# Fitting a nanobody to an aromatic, acidic surface

The site considered here, on bacterial 6-carboxy-5,6,7,8-tetrahydropterin synthase, mixes aromatic rings with acidic side chains. This poses a chemical problem: rings favor burial, whereas carboxylates are costly to take out of water unless they find polar partners.

Target sequence: MYRIAKEFAFSASHNLTDLPEGHPCKRVHGHNYVVTLELASEELDDTGFIVDVKELNALRDWIDDTLDHRHLNEVFDHPNVTTEWLCKVIFDWCKARWCQTSAVKIQETPKIWAEYRP

Starting nanobody (VHH): QVQLVESGGGLVQPGGSLRLSCAASGFTFSKYSMYWVRQPPGKGLEWVSGILAKDDFAIYADSVEGRFTIIRDNDKKMVYLQMTSLKTEDTAVYYCAKGSRDKYGRGRKYEGQGTQVTVSS

Structure prediction before any mutation:
Amino acid sequence: MYRIAKEFAFSASHNLTDLPEGHPCKRVHGHNYVVTLELASEELDDTGFIVDVKELNALRDWIDDTLDHRHLNEVFDHPNVTTEWLCKVIFDWCKARWCQTSAVKIQETPKIWAEYRP
Amino acid sequence: QVQLVESGGGLVQPGGSLRLSCAASGFTFSKYSMYWVRQPPGKGLEWVSGILAKDDFAIYADSVEGRFTIIRDNDKKMVYLQMTSLKTEDTAVYYCAKGSRDKYGRGRKYEGQGTQVTVSS
Repeated sequence: MYRIAKEFAFSASHNLTDLPEGHPCKRVHGHNYVVTLELASEELDDTGFIVDVKELNALRDWIDDTLDHRHLNEVFDHPNVTTEWLCKVIFDWCKARWCQTSAVKIQETPKIWAEYRP
Repeated sequence: QVQLVESGGGLVQPGGSLRLSCAASGFTFSKYSMYWVRQPPGKGLEWVSGILAKDDFAIYADSVEGRFTIIRDNDKKMVYLQMTSLKTEDTAVYYCAKGSRDKYGRGRKYEGQGTQVTVSS
């Protein structure tokens, strides 16, 4: 099994509106997110790649246009834009484009991360 | 003024299909993401699906993924929810929602009266 990973970064705000009053995460706050896309395959193509890394620029462009410098609750009109939820959203976006997509990990701080791996 | 009118609900048996429609007016439709939410009997609002304005990227709640398809038609200012393999737990009033630009999470507001979907034998 061959694997490759690429990191992407963006900054965005959110809040978790379904939490009880007084919970700090109910207030609007921001993170510098690091997204790690992992692709895996048992086989390489004719040039020795899982996927040409230049194709992954499509995800960078989507992140820059859709998530970066935005309020994520507004982007998705969703009350619970948790890091875990966002992992699945980005995974599904990638899986539709690259069948080799195996996981998406998102770090909201250097010490806290979530991952979606089916 | 924003108006959203839902239609297409009804009574179906489990395993059946329905297509919900939402007619939109009063805003630049193509610039806003659109959403479906539902309210099951005796429960609060539940997010079902969204379709982003930029590239029509569709997102689904886990409970409906693989069974429901959200579709938008910018020319007709319509959003649809194609539902298949319906289950009794899909019984709810379904509302169309326009995306919000409120950064404080004052969330989407459903604007229409909703359409009742009842799945029962």

Every structure and binding outcome here comes from computation rather than experiment. Residues are numbered sequentially along each chain, without an antibody numbering scheme.

In the starting model, binder Leu52, Phe57 and Ile59 cover a patch that includes target Trp62, Phe76, Trp85, Val89 and Trp93. Binder Tyr35, Trp47 and Arg108 meet the neighboring stretch around target Asp77. Each trial changes only the binder and is compared with the current lead, the best design so far.

## Around target Glu74 and Asp77

Trial 1 makes Ser100Arg, replacing a serine that only grazes target Glu74 and Asp77. Predicted binding is essentially unchanged, so the starting design stays. The arginine forms a salt bridge with Glu74, and binder Asp55 gains one with target Arg97. The cost of shedding water may offset these new pairings.

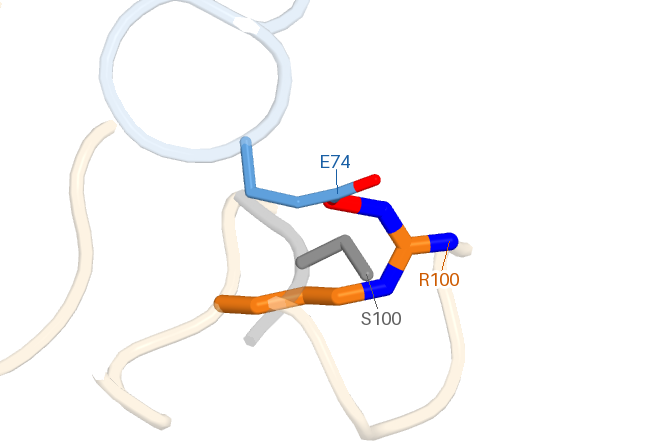
Ser100Arg beside target Glu74, with the old binder laid onto the new pose, the old side chain gray, the new one orange and the target residue blue. In every panel, a dashed line is a polar contact in that particular model; only those that persist from model to model count as bonds in the text.

Trial 2, Tyr35Thr, replaces a tyrosine that rests against target Phe76 and Asp77 and hydrogen-bonds to the backbone from Val75 to Asp77. The result is a large predicted gain, and the variant becomes the current lead. Thr35 touches Asp77 and hydrogen-bonds to it. A small polar side chain probably accommodates this carboxylate better than a bulky ring does.

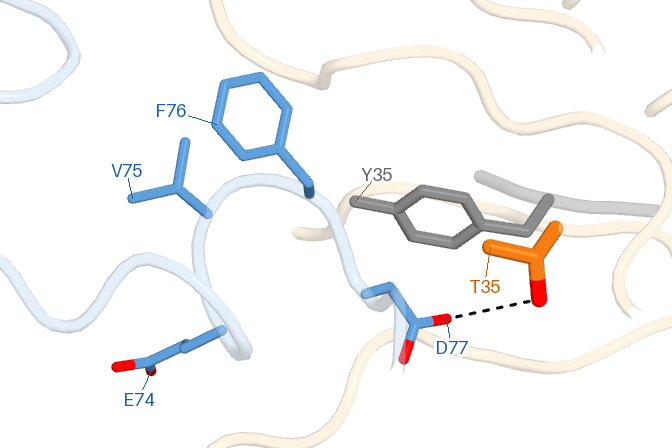
Tyr35Thr with target Glu74, Val75, Phe76 and Asp77.

In trial 3, Gly99Glu/Ser100Lys alters two residues that brush target Asp77, with the serine also near Glu74. The variant comes out behind in the prediction and is dropped. Lys100 finds no lasting partner, while Glu99 lies at the fringe of both target acids, where its negative charge may be unwelcome.

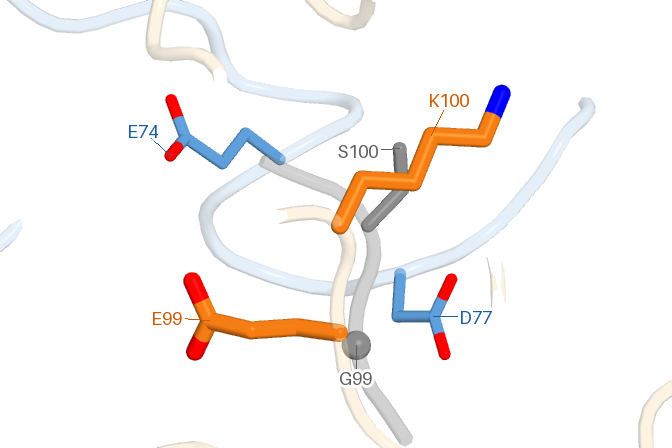
Gly99Glu/Ser100Lys near target Glu74 and Asp77.

Trial 4 is Ser33Ala/Thr35Tyr. The serine lightly touches target Glu74, Val75 and Asp77, and the threonine hydrogen-bonds to Asp77. The modelled interaction gets much weaker, so neither change is kept. Ala33 has no stable contact, and Tyr35 leans on target Phe76 and Asp77 without that hydrogen bond. Trial 2 points to the tyrosine as a cause, although the alanine may contribute.

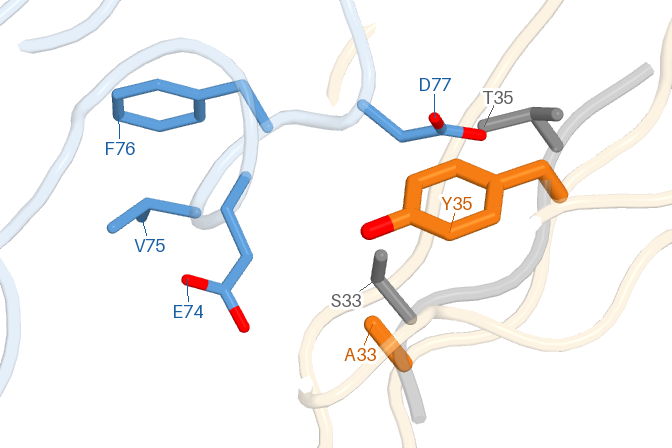
Ser33Ala/Thr35Tyr against target residues Glu74 to Asp77.

## Target Trp62 and the edges of the site

Trial 5 introduces Asp55Leu, where the aspartate hydrogen-bonds to target Trp62. This is a far poorer predicted binder and is set aside. Its placement on the target is too uncertain to describe contacts, though leucine cannot accept a hydrogen bond as aspartate does.

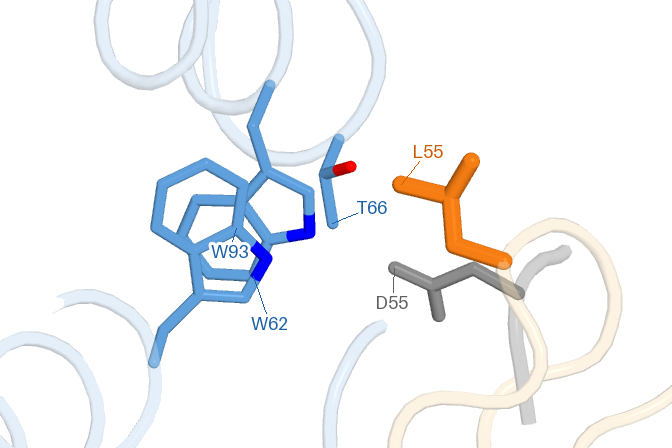
Asp55Leu with target Trp62, Thr66 and Trp93.

In trial 6, Tyr104Val/Arg108Val replaces a tyrosine that skims target Asn15 and His71 and an arginine that now forms a salt bridge with target Asp77. A large predicted loss leaves the current lead in place. Val104 makes no persistent contact, and Val108 scarcely reaches Asp77. Losing the charge pair is a plausible cause, but this trial cannot separate the changes.

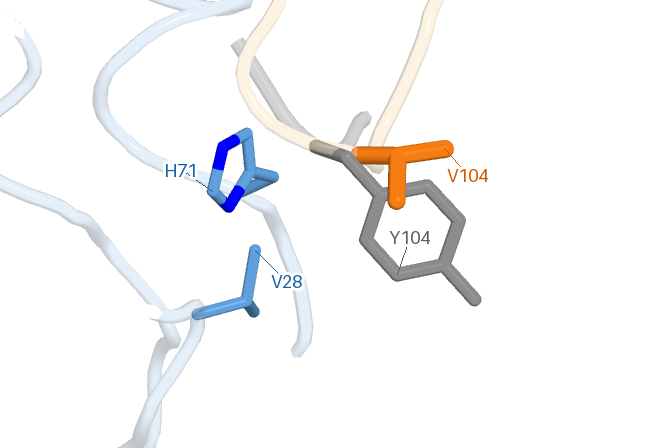
Tyr104Val with target Val28 and His71.

Trial 7, Asp55Met, again replaces the hydrogen-bond partner of target Trp62. It comes out far behind in the prediction and is discarded. Methionine does lie against Trp62, but the hydrogen bond is gone. Together with the leucine result, this suggests that nonpolar contact cannot stand in for the carboxylate, even beside an aromatic ring.

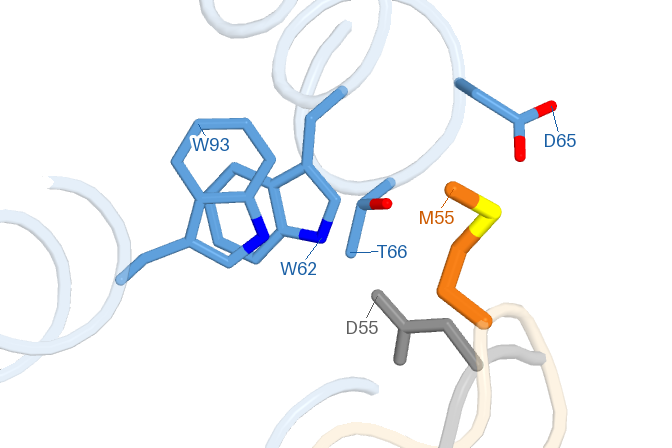
Asp55Met among target Trp62, Asp65, Thr66 and Trp93.

Trial 8 makes Ser33Trp, at the serine bordering target Glu74, Val75 and Asp77. The modelled interaction weakens sharply, and serine stays. No reliable binding arrangement emerges, so crowding by the large indole ring is only a possible explanation.

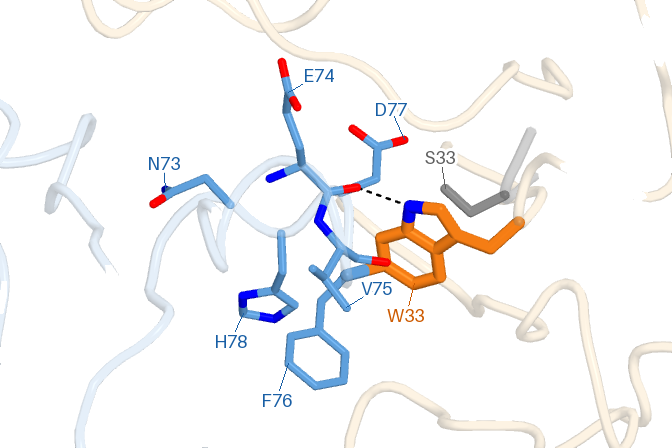
Ser33Trp beside target residues Asn73 to His78.

Trial 9, Tyr104Gly, removes the ring that skims target Asn15 and His71. The prediction is about level, and the change is not carried forward. Glycine holds no contact with the target, so the ring appears dispensable. That makes Arg108Val the likelier cause of the loss in trial 6, although valine at 104 could carry its own penalty.

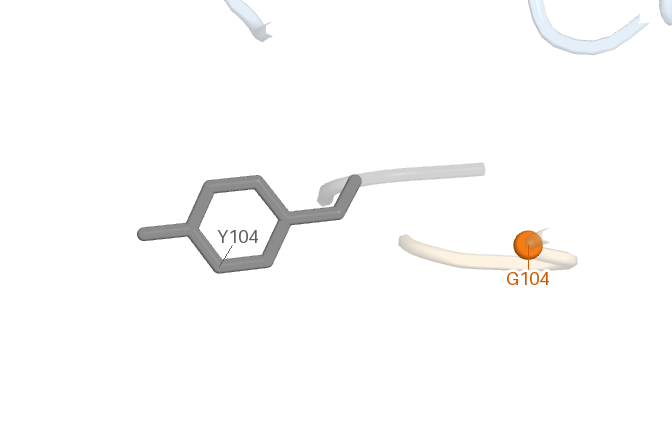
Tyr104Gly, with the old binder laid onto the new pose and no target residue near enough to draw.

## Target Phe76 and the surrounding acids

Trial 10 combines Leu52Lys/Gly105Leu. The leucine sits against target Phe76, while the glycine just reaches target Thr17. The pair brings a large predicted loss and is rejected. The model cannot place this binder with confidence. Burying a charge beside Phe76 could be costly, as could restricting the binder loop by replacing its glycine.

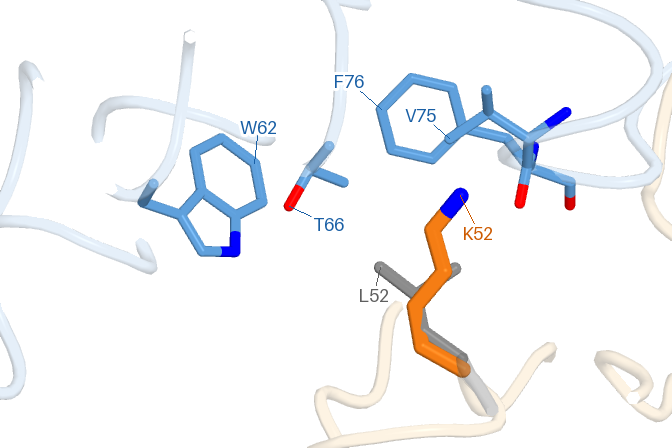
Leu52Lys laid onto the earlier design's pose, with target Trp62, Thr66, Val75 and Phe76.

In trial 11, Arg101Ala/Lys109Arg replaces an arginine in marginal contact with target Glu74 and a lysine with no regular partner. The modelled interaction gets stronger, making this the current lead. Ala101 settles against Glu74, and Arg109 lies against target Asp77 in a salt bridge. The backbone of binder Lys103 also gains a hydrogen bond to target Arg70. Closer fit and charge pairing may both help, but neither change is tested alone.

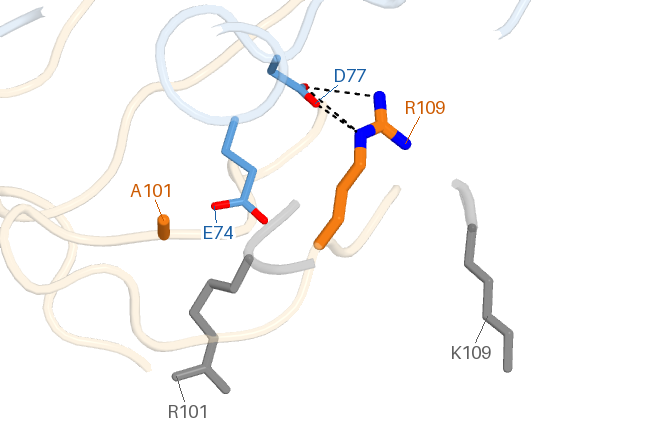
Arg101Ala/Lys109Arg with target Glu74 and Asp77.

Trial 12, Leu52Thr, changes only the leucine that meets target Phe76. The variant falls far behind in the prediction, so leucine remains. Threonine keeps no consistent contact, suggesting that it is too short and polar to cover this aromatic surface.

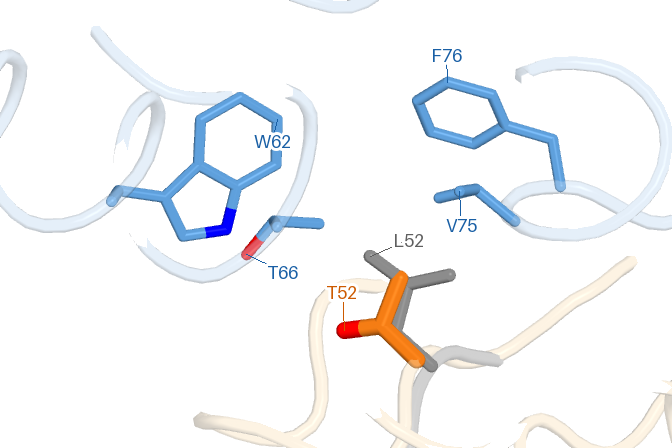
Leu52Thr with target Trp62, Thr66, Val75 and Phe76.

Trial 13 makes Ser33Asn/Lys54Ile. The serine lightly touches target Glu74, Val75 and Asp77, and the lysine lies against target Asp65 in a salt bridge. This is a better predicted binder and becomes the current lead. Asn33 hydrogen-bonds to the Val75 backbone, while Ile54 still touches Asp65 without pairing charges. Binder Trp47 gains a hydrogen bond to the target Phe76 backbone, and binder Leu52 takes over from Phe57 against target Trp62. The new bonds and repacking may outweigh the lost salt bridge, with credit belonging to the pair.

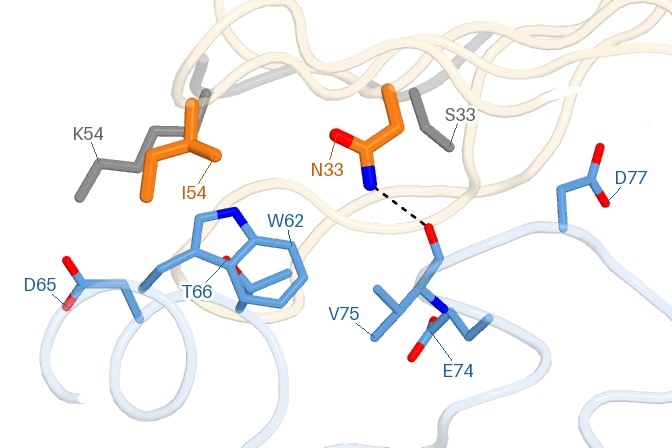
Ser33Asn/Lys54Ile with target residues including Trp62, Asp65, Val75 and Asp77.

## The target's Asp77 loop and aromatic patch

Trial 14 is Lys103Arg/Arg109Lys. The Lys103 backbone bonds to target Arg70, and Arg109 pairs with target Asp77. A predicted loss follows, and the current lead stands. Lys109 preserves the salt bridge, but Arg103 loses the backbone bond and puts positive charge near Arg70. Binder Trp47 also loses contact with target Trp85. Repulsion may contribute, though either change could be responsible.

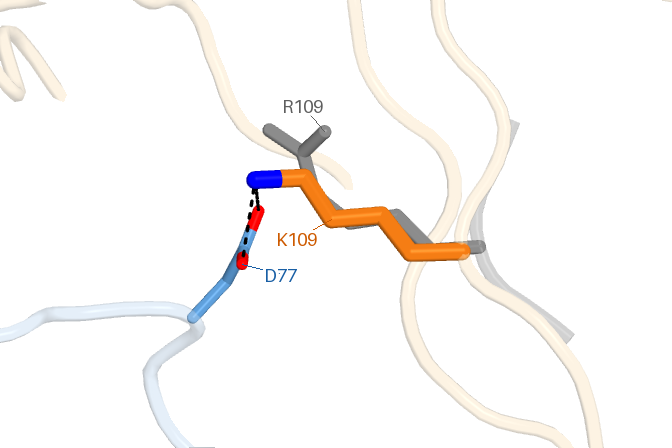
Arg109Lys, one change of the pair, beside target Asp77.

In trial 15, Leu52Trp/Arg109Gln replaces the leucine now against target Trp62 and the arginine paired with target Asp77. The modelled interaction becomes far weaker, and both changes are dropped. The complex is too uncertain to interpret. Excess bulk at 52 and loss of charge at 109 are both plausible causes.

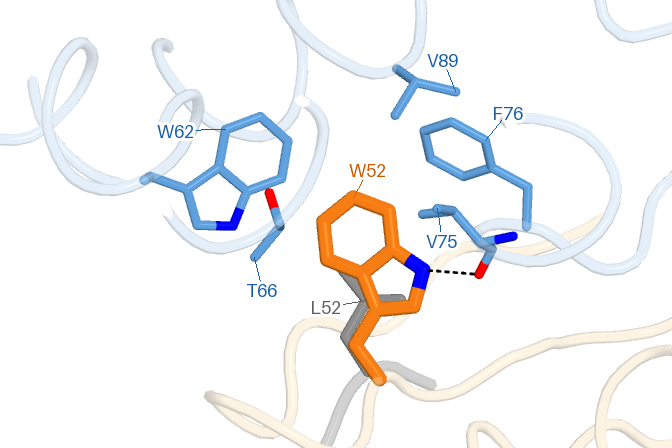
Leu52Trp with target Trp62, Thr66, Val75, Phe76 and Val89.

Trial 16, Thr35Arg/Phe57Val, alters the threonine bonded to target Asp77 and the ring covering target Val89, Asp92 and Trp93. It yields a much poorer predicted binder and is not kept. No dependable pose is available to explain why. Arginine may be too large at 35, as tyrosine seems to be, and valine may cover too little of the patch.

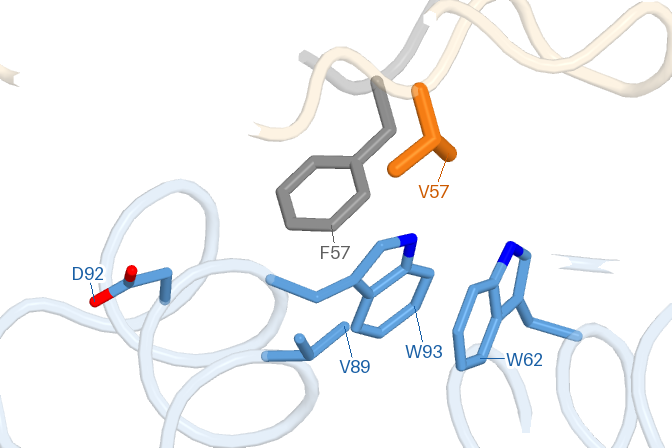
Phe57Val with target Trp62, Val89, Asp92 and Trp93.

Trial 17 makes Arg109Lys alone, at the salt bridge to target Asp77. It comes out behind in the prediction, so arginine stays. Lysine keeps the bridge, yet binder Trp47 parts from target Trp85, and the binder Lys103 backbone loses its bond to target Arg70. Arginine's broad guanidinium group may position the binder in a way that supports those contacts. The loss in trial 14 therefore need not depend on Lys103Arg.

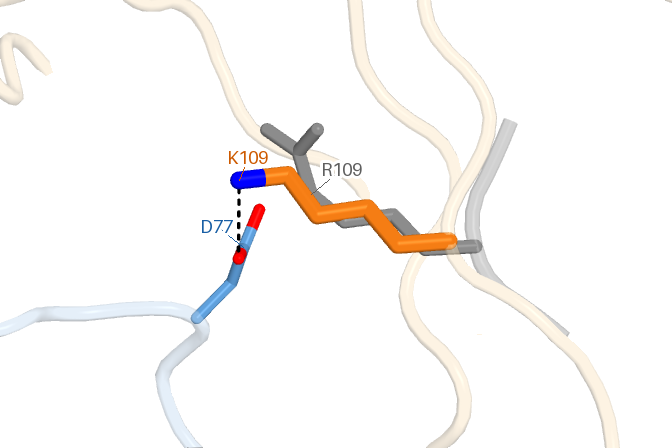
Arg109Lys beside target Asp77.

## The whole interface

The best design comes from trial 13. It carries Ser33Asn/Tyr35Thr/Lys54Ile/Arg101Ala/Lys109Arg and is a far better predicted binder than the starting nanobody, with a confidently modelled interface.

Final sequence: QVQLVESGGGLVQPGGSLRLSCAASGFTFSKYNMTWVRQPPGKGLEWVSGILAIDDFAIYADSVEGRFTIIRDNDKKMVYLQMTSLKTEDTAVYYCAKGSADKYGRGRRYEGQGTQVTVSS

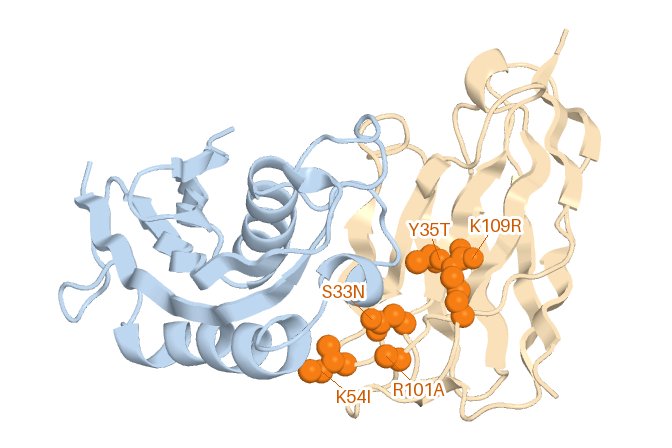
The final complex, with the target pale blue, the binder pale orange and side chains that differ from the start as orange spheres.

Around target Asp77, the predictions favor well-fitted polar partners: a small hydrogen-bonding threonine at binder position 35, and arginine over lysine at 109. Binder Asn33 and Trp47 hydrogen-bond to the target backbone from Val75 to Asp77. Binder Asn33, Ile54 and Ala101 are supported only as members of paired changes.

Over the aromatic patch, the favored design keeps hydrophobic binder Leu52, Phe57 and Ile59, although only Leu52 is tested alone. Beside them, the predictions prefer aspartate at 55, which in the final model hydrogen-bonds to target Trp62 and Trp93 and forms a salt bridge with target Arg97.

The predictions argue against large rings at binder positions 33 and 35, nonpolar replacements at 55 and a short polar residue at 52. More tentatively, they discourage adding an acid at 99 or removing Arg108. An extra salt bridge does not guarantee a predicted gain, and charge appears to help most when the side chain's shape also suits the site.